The target was the endoribonuclease YbeY from Gammaproteobacteria.

Target sequence: MPLNIFNNTDLDIHSFKSEMDKLVDKLLKDMHSKKNVNLNIVDDAEMQKLNKTFRNKDMPTNVLAFPNIGIGADDELGDIAINTDAVIRESNQQNITTRDRFLHLLAHGTLHLFGYDHKENTEAEAMEELEIKYLKDFNIRNPYTYEI

Starting nanobody, numbered sequentially along the chain: QVQLVESGGGSVQAGGSLRLSCAASGNVGRLVDMGWFRQGPGKEREGVASIFTVFDRTYYTDSVKGRFTISQDNAKNTIYLQMNSLKPEDTAMYFCAGGEGRRRAPDWEEAFDYWGRGTQVTVSS

Backbone model:
């Protein structure tokens, strides 16, 4: 099932698009899904509007997931929004590449489309373990070990 | 409080076209999921088309794909259903529905918070 990309920013994703496709394809296969995933690449301003609408927080965030609730949407799992401004800031803060951070947020958002959550400690640990597992295949270190 | 008002229903011969409108008013800022449902004589209400307004993502039930088009005008807080190549089977009361972006639910009607009173569409042979 393909990853559909809608890029409304200047971030060049072409250099790691193949890796994005592989990551989402692996997640879809492991979850036994043949649905598409829509990725919307946005900036701080757009993400702030989305976050206010869906989370009642008038500030930008890095990733949001929007599971499909529509009629006749058997072919689509939902939408993910990733904020390139946040990717740049967070990759600089963690001393990693934008590619590494983008792939992490993509895995995170895709797991949310499947219903994973991180509101509870046990849910967060399960979701993080999956993220670590998938990111390892792309030579990305465990992102949860950098901040002590 | 949100109010949804449908218009554009009527009678038409098979093969004809109609355009339904649904105007939303009140506290509409959180309406990010909107859609059309229909209920034919003696049948349960079924979904027809929906739109995720923030990304203009549209969805259709199989029986209307290629014939019906959902669209939006965000400036007017209005969605439309363009219905082409109408069939007698499309005869139903058509309802507009709106939702505030809840998580995906197994029962699609539970994802929508607000409902219009409906507009009748009748397609004669």
């Amino acid at each position: 099932m393909p990853l559909n990309i809608f890029n409304n920013t200047d971030l060049d994703i072409h250099s790691f698009k193949s890796e994005m496709d592989k990551l989402v394809d692996k997640l879809l296969k492991d979850m036994h899904s043949k649905k598409n995933v829509n990725l919307n690449i946005v900036d701080d301003a757009e993400m702030q509007k989305l976050n206010k609408t869906f989370r009642n927080k008038d500030m930008p965030t890095n990733v949001l997931a929007f599971p499909n609730i529509g009629i006749g949407a058997d072919d689509e799992l939902g939408d993910i929004a990733i904020n390139t401004d946040a990717v740049i800031r967070e990759s600089n803060q963690q001393n990693i590449t934008t590619r590494d951070r983008f792939l992490h947020l993509l895995a995170h958002g895709t797991l949310h489309l499947f219903g994973y959550d991180h509101k509870e400690n046990t849910e967060a640990e399960a979701m993080e373990e999956l993220e670590i597992k998938y990111l390892k295949d792309f030579n990305i270190r465990n992102p949860y070990t950098y901040e002590i | 409080q949100v109010q949804l008002v449908e218009s554009g229903g009527g009678s038409v011969q098979a093969g004809g076209s109609l355009r339904l409108s649904c105007a939303a008013s009140g506290n509409v800022g959180r309406l990010v999921d909107m859609g059309w449902f229909r209920q034919g004589p003696g049948k349960e209400r079924e979904g027809v088309a929906s739109i995720f307004t923030v990304f203009d993502r549209t969805y259709y039930t199989d029986s209307v794909k290629g014939r019906f088009t959902i669209s939006q005008d965000n400036a007017k807080n209005t969605i439309y259903l363009q219905m082409n190549s109408l069939k007698p089977e499309d005869t139903a009361m058509y309802f507009c529905a709106g939702g505030e972006g809840r998580r995906r639910a197994p029962d699609w009607e539970e994802a929508f918070d607000y409902w219009g009173r409906g507009t009748q569409v009748t397609v004669s042979s």

All structures and changes in binding were computed rather than measured.

## Design 1: positions 33, 57 and 59

With the starting nanobody as the baseline, leucine in place of Asp33, threonine in place of Arg57 and glutamine in place of Tyr59 sharply lowered predicted affinity. No reliable pose emerged. In CDR2, Arg57 had formed a salt bridge with target Asp79 and a hydrogen bond with target Asn40. Short, uncharged threonine could hardly reproduce that network, though the other replacements may also have contributed.

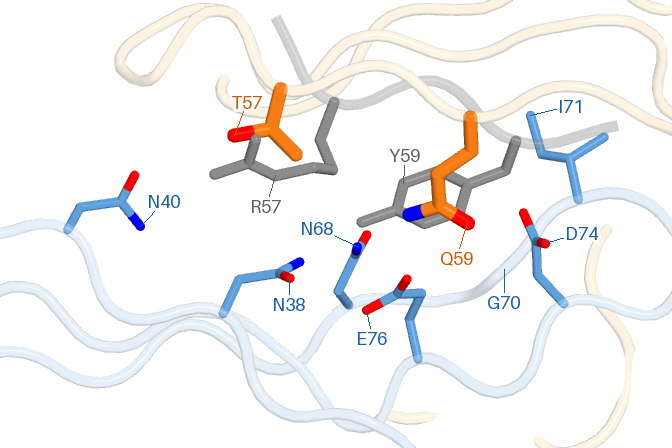
Gln59 and Thr57 near target Asn38, Asn40 and Glu76, with old side chains gray, new ones orange and target residues blue. In every panel, a dashed line is a polar contact in that particular model; only those that persist from model to model count as bonds in the text.

## Design 2: positions 50 and 105

The predicted outcome for leucine in place of Ser50 and serine in place of Ala105 was a large loss, and the complex could not be modelled with confidence. Ser50, in CDR2, had rested against target Ile71 and hydrogen-bonded to its backbone, whereas Ala105 had no stable contact. Leucine cannot form that side-chain bond and may have crowded the site.

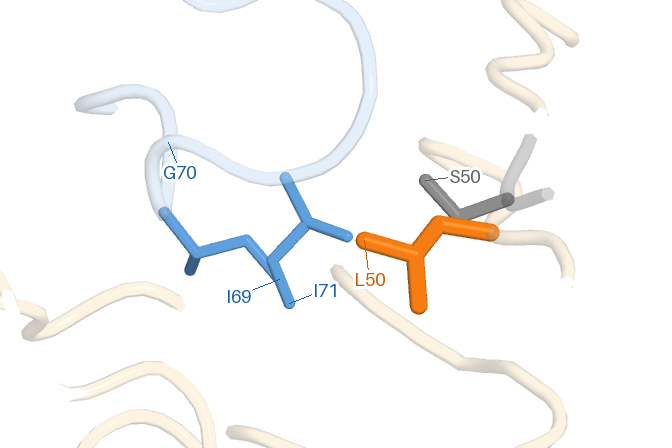
Leucine in place of Ser50, beside target Ile69, Gly70 and Ile71.

## Design 3: positions 32, 33 and 52

Leucine in place of Val32, tyrosine in place of Asp33 and asparagine in place of Phe52 seemed to hurt predicted binding. In CDR1, position 32 shifted from target Phe54 to Phe66, and Tyr33 added hydrogen bonds to the backbone of target Pro67 and Asn68. In CDR2, however, Phe52 had lain against target Phe54, Phe66 and Asp79, while Asn52 only grazed Asp79. Uncovering the target's aromatic rings plausibly cost more than the new bonds returned.

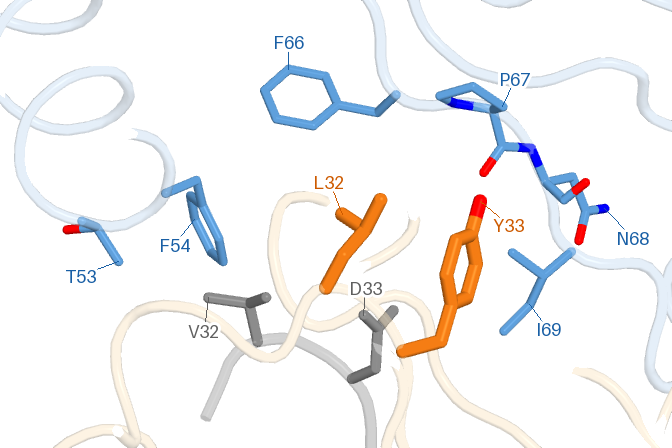
Tyr33 and Leu32 near target Phe54, Phe66, Pro67 and Asn68.

## Design 4: positions 52 and 102

Predicted affinity went down with lysine in place of Phe52 and glycine in place of Arg102. Lys52 still touched target Phe66 and bonded to the backbone of Pro67, but lost the contacts with Phe54 and Asp79. Position 102, in CDR3, was marginal before and after. A charged side chain probably suited this greasy patch poorly, and no salt bridge with target Asp79 appeared to compensate.

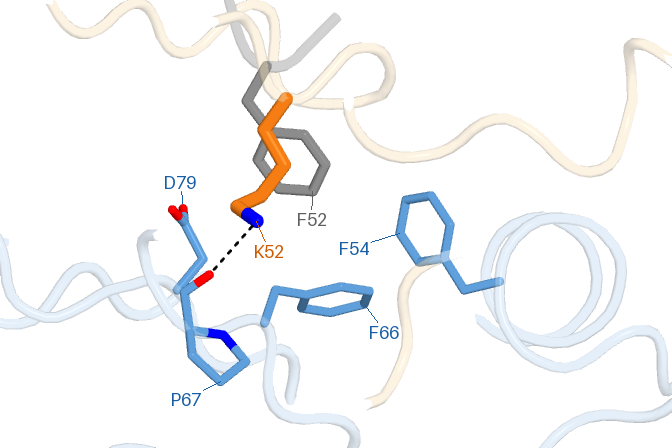
Lysine in place of Phe52, with target Phe54, Phe66, Pro67 and Asp79.

## Design 5: positions 33 and 101

Against the unchanged baseline, tyrosine in place of Asp33 and asparagine in place of Gly101 lowered predicted affinity. Tyr33 hydrogen-bonded to the target backbone from Phe66 to Asn68, and Asn101, in CDR3, reached the backbone of target Ala65. Meanwhile, the binder's Phe52, Val54 and Phe55 lost contact with target Phe54, Leu50 and Phe66, respectively. The new polar contacts may have come at the expense of CDR2's hydrophobic fit.

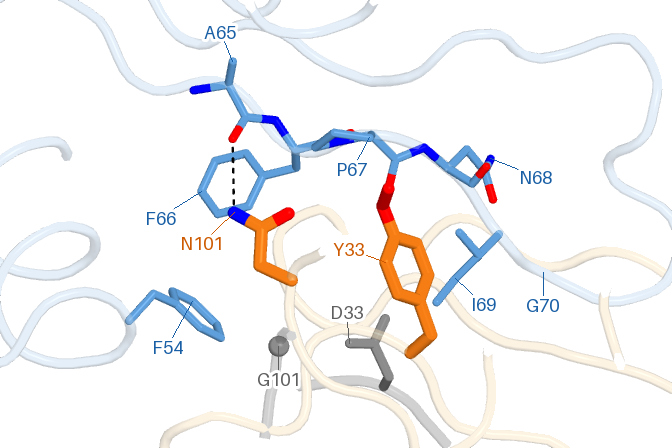
Tyr33 and Asn101 along the target segment from Ala65 to Gly70.

## Design 6: positions 55, 101 and 103

For tyrosine in place of Phe55, leucine in place of Gly101 and histidine in place of Arg103, the computed outcome was a heavy loss. No dependable pose was found. Phe55, in CDR2, had nestled among target Asn40, Leu50, Phe66 and Asp79, while the other positions only brushed the target. An added hydroxyl might have been hard to bury there, although a bulky residue at 101 could also have distorted CDR3.

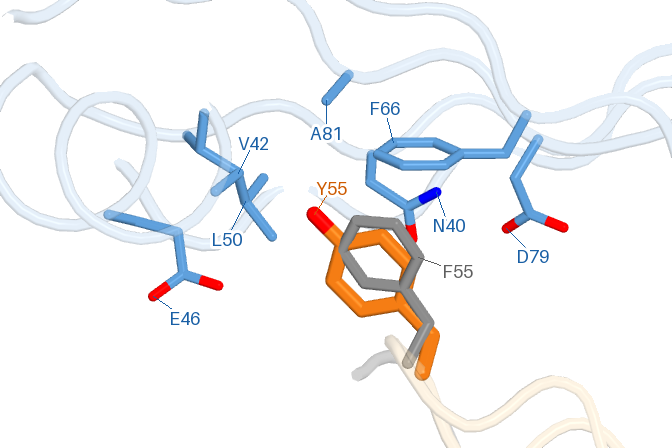
Tyrosine in place of Phe55, amid target Asn40, Leu50, Phe66 and Asp79.

## Design 7: positions 52 and 108

Leucine in place of Phe52 and proline in place of Trp108 seemed to help predicted binding. Leu52 gave up target Phe54 but kept Phe66 and Asp79, and unlike asparagine or lysine it remained nonpolar. In CDR3, Pro108 met target Gly70, where tryptophan had made no lasting contact. The binder's Arg30 also gained a hydrogen bond to the backbone of target Phe54. The pair apparently let the loops settle better, and this design became the baseline.

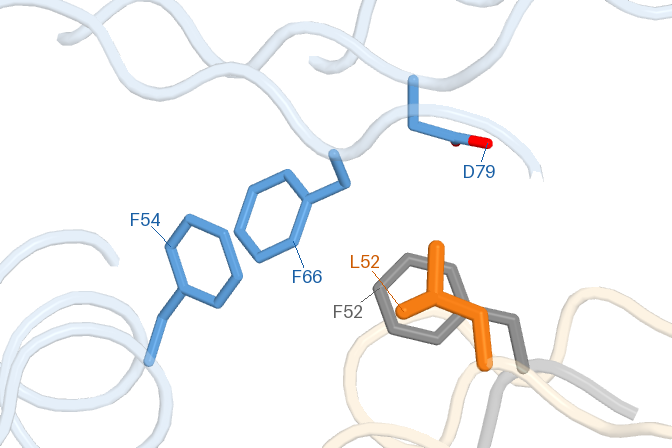
Leucine in place of Phe52, near target Phe54, Phe66 and Asp79.

## Design 8: positions 33, 103 and 106

Predicted affinity went up with tyrosine in place of Asp33, lysine in place of Arg103 and aspartate in place of Pro106. Tyr33 kept the contact with target Ile69 and bonded to the backbone of Pro67, as Arg103 had done in the baseline. Lys103 and Asp106 made no stable contact, and Arg30 lost its bond to target Phe54.

An aromatic ring plausibly suited target Ile69 better than a carboxylate. Yet Tyr33 had also appeared in two weaker designs, so any benefit depended on its context. All three replacements entered the baseline.

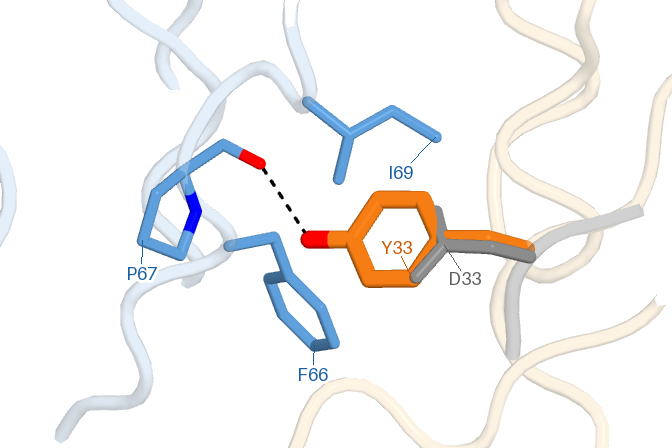
Tyrosine in place of Asp33, beside target Phe66, Pro67 and Ile69.

## Design 9: positions 29 and 59

Valine in place of Gly29 and glutamine in place of Tyr59 kept predicted affinity at about the baseline level. Position 29 still only skimmed target Thr53, and position 59 traded target Ala73 and Glu76 for Asp74. Tolerance of Gln59 here suggested that the loss in design 1 owed more to Thr57 or Leu33. Neither replacement was kept.

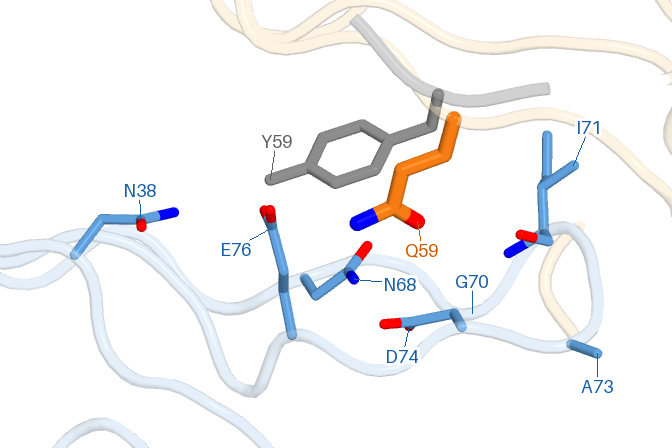
Glutamine in place of Tyr59, near target Ala73, Asp74 and Glu76.

## Design 10: positions 54 and 108

Compared with the baseline, proline in place of Val54 and tyrosine in place of Pro108 gave a large predicted loss. Val54, in CDR2, had touched target Leu50, Thr53 and Phe66. Proline kept Phe66 and met target Phe54, but left the other helix residues. Tyr108 retained target Ile71 but lost Gly70. Moving prolines into and out of loops changes their allowed shapes, so either replacement could have spoiled the fit.

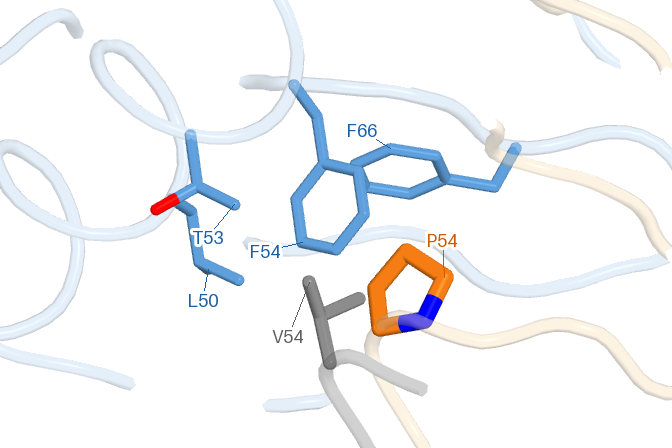
Proline in place of Val54, with target Leu50, Thr53, Phe54 and Phe66.

## Design 11: positions 55 and 112

Histidine in place of Phe55 and valine in place of Phe112 appeared to hurt predicted binding badly, leaving no trustworthy pose. Phe112, in CDR3, had covered target Ile69 and Ile71, and Phe55 had lain against target Leu50 and Phe66. A smaller residue at one site and a more polar ring at the other probably weakened hydrophobic packing at both.

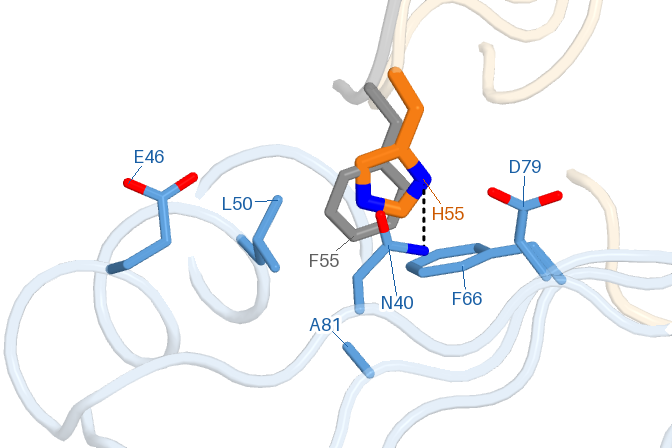
Histidine in place of Phe55, among target Asn40, Leu50, Phe66 and Asp79.

## Design 12: positions 30 and 55

Predicted affinity fell steeply with glutamine in place of Arg30 and arginine in place of Phe55. Gln30, in CDR1, lost target Asn56 and only grazed Thr53. Arg55 formed a salt bridge with target Glu46 and a hydrogen bond with Asn40, but abandoned Leu50, Phe66 and Asp79. As with tyrosine and histidine, added polarity at 55 accompanied a large loss, suggesting that nonpolar burial mattered more than charge pairing.

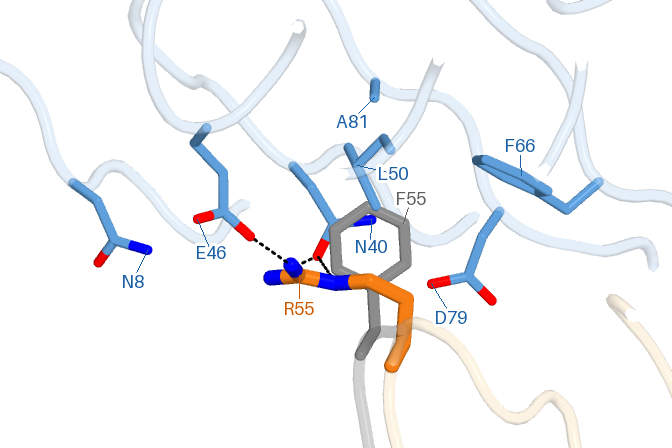
Arginine in place of Phe55, with target Asn40, Glu46, Leu50 and Phe66.

## Design 13: positions 32 and 52

Relative to the baseline, proline in place of both Val32 and Leu52 greatly lowered predicted affinity. Pro32 held on to target Phe54 but lost Thr53 and Phe66, and Pro52 made no stable contact. The binder's Arg104 also came near the like-charged target Lys35. Although nonpolar, proline has little reach and constrains the backbone, which probably pulled these positions away from target Phe66.

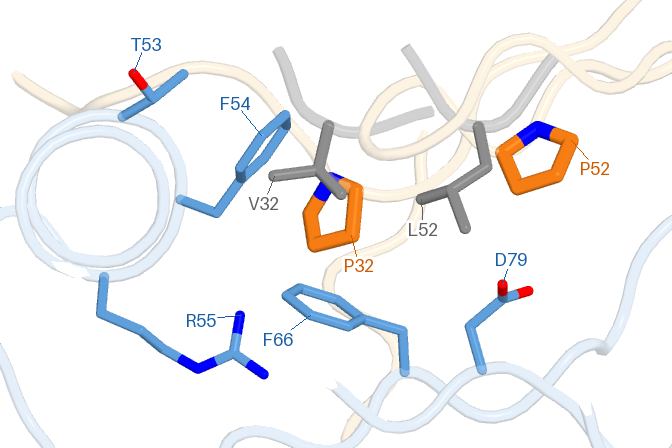
Pro32 and Pro52 near target Thr53, Phe54, Phe66 and Asp79.

## Design 14: positions 28 and 111

The predicted outcome for threonine in place of Val28 and asparagine in place of Ala111 was a gain. Position 28 stayed clear of the target. In CDR3, Asn111 preserved alanine's contact with target Ile69 and added a hydrogen bond to its backbone. Elsewhere, Arg30 regained its bond to target Phe54 and Phe55 reached target Ala81. Adding a bond without sacrificing packing was a likely explanation, though Asn111 was never tried alone. Both replacements joined the baseline.

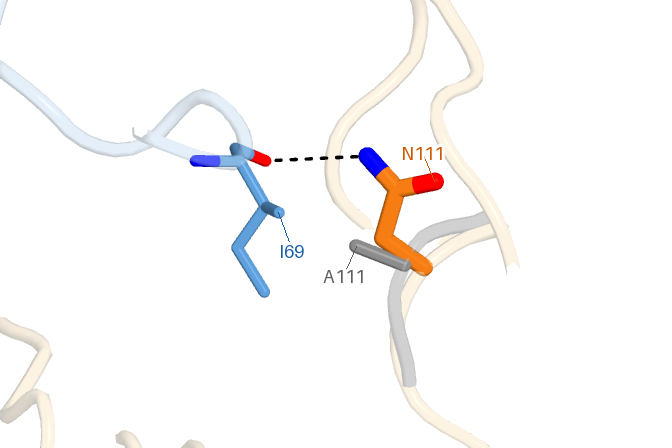
Asparagine in place of Ala111, beside target Ile69.

## Design 15: positions 52, 99 and 107

Asparagine in place of Leu52, alanine in place of Gly99 and asparagine in place of Asp107 seemed very harmful to predicted binding. Asn52 lost target Phe66 and scarcely reached Asp79, while Arg30 lost its hold on target Thr53, Phe54 and Asn56. In CDR3, Ala99 only brushed target Ile69 and position 107 stayed out of contact. As in design 3, a small polar residue at 52 was the likeliest cause.

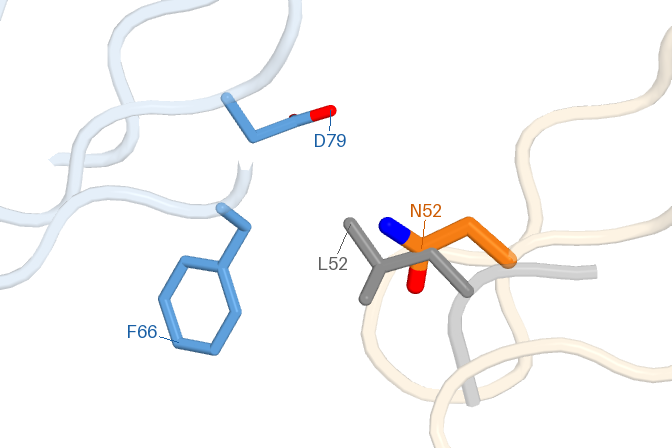
Asparagine in place of Leu52, near target Phe66 and Asp79.

## Design 16: positions 29, 32 and 99

Predicted affinity stayed about the same with aspartate in place of Gly29, leucine in place of Val32 and alanine in place of Gly99. Leu32 lost target Thr53 but kept Phe54 and Phe66, apparently preserving the important hydrophobic cover. Positions 29 and 99 remained marginal. Tolerance of Leu32 and Ala99 strengthened the case against Asn52 in designs 3 and 15. The baseline was retained.

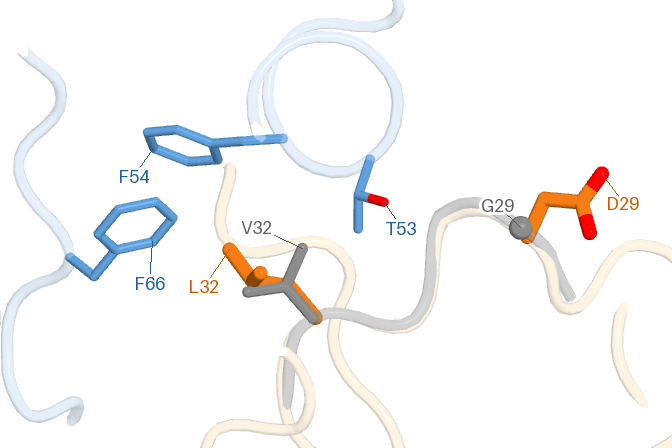
Leu32 and Asp29 near target Thr53, Phe54 and Phe66.

## What the predictions favored

Design 14 was the best overall, with a confidently modelled interface and far better predicted binding than the start. It carried Thr28, Tyr33, Leu52, Lys103, Asp106, Pro108 and Asn111.

Final sequence: QVQLVESGGGSVQAGGSLRLSCAASGNTGRLVYMGWFRQGPGKEREGVASILTVFDRTYYTDSVKGRFTISQDNAKNTIYLQMNSLKPEDTAMYFCAGGEGRKRADDPEENFDYWGRGTQVTVSS

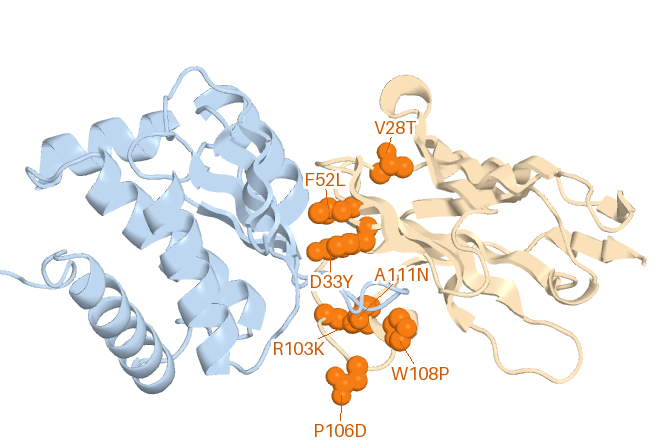
The final complex, with the target pale blue, the binder pale orange and side chains that differ from the start as orange spheres.

The predictions favored nonpolar cover for target Leu50, Phe54 and Phe66: valine or leucine at binder position 32, leucine or phenylalanine at 52, valine at 54 and phenylalanine at 55. Along target Pro67 to Ile71, they favored packing from Phe37, Pro108 and Phe112, a small serine at 50, and backbone hydrogen bonds from Tyr33 and Asn111. Arginines supplied polar anchors, with Arg57 engaging target Asn40 and Asp79, Arg30 the backbone of target Thr53 and Phe54, and Arg104 that of target His112 and Leu113. Binder positions 29, 59 and 99 tolerated some change.

Because replacements always came in groups, these preferences remained inferences. They argued against polar or charged side chains at 52 and 55, proline at 32, 52 or 54, bulk at 50, shorter residues at 57 or 112, and any new hydrogen bond gained at the expense of hydrophobic packing.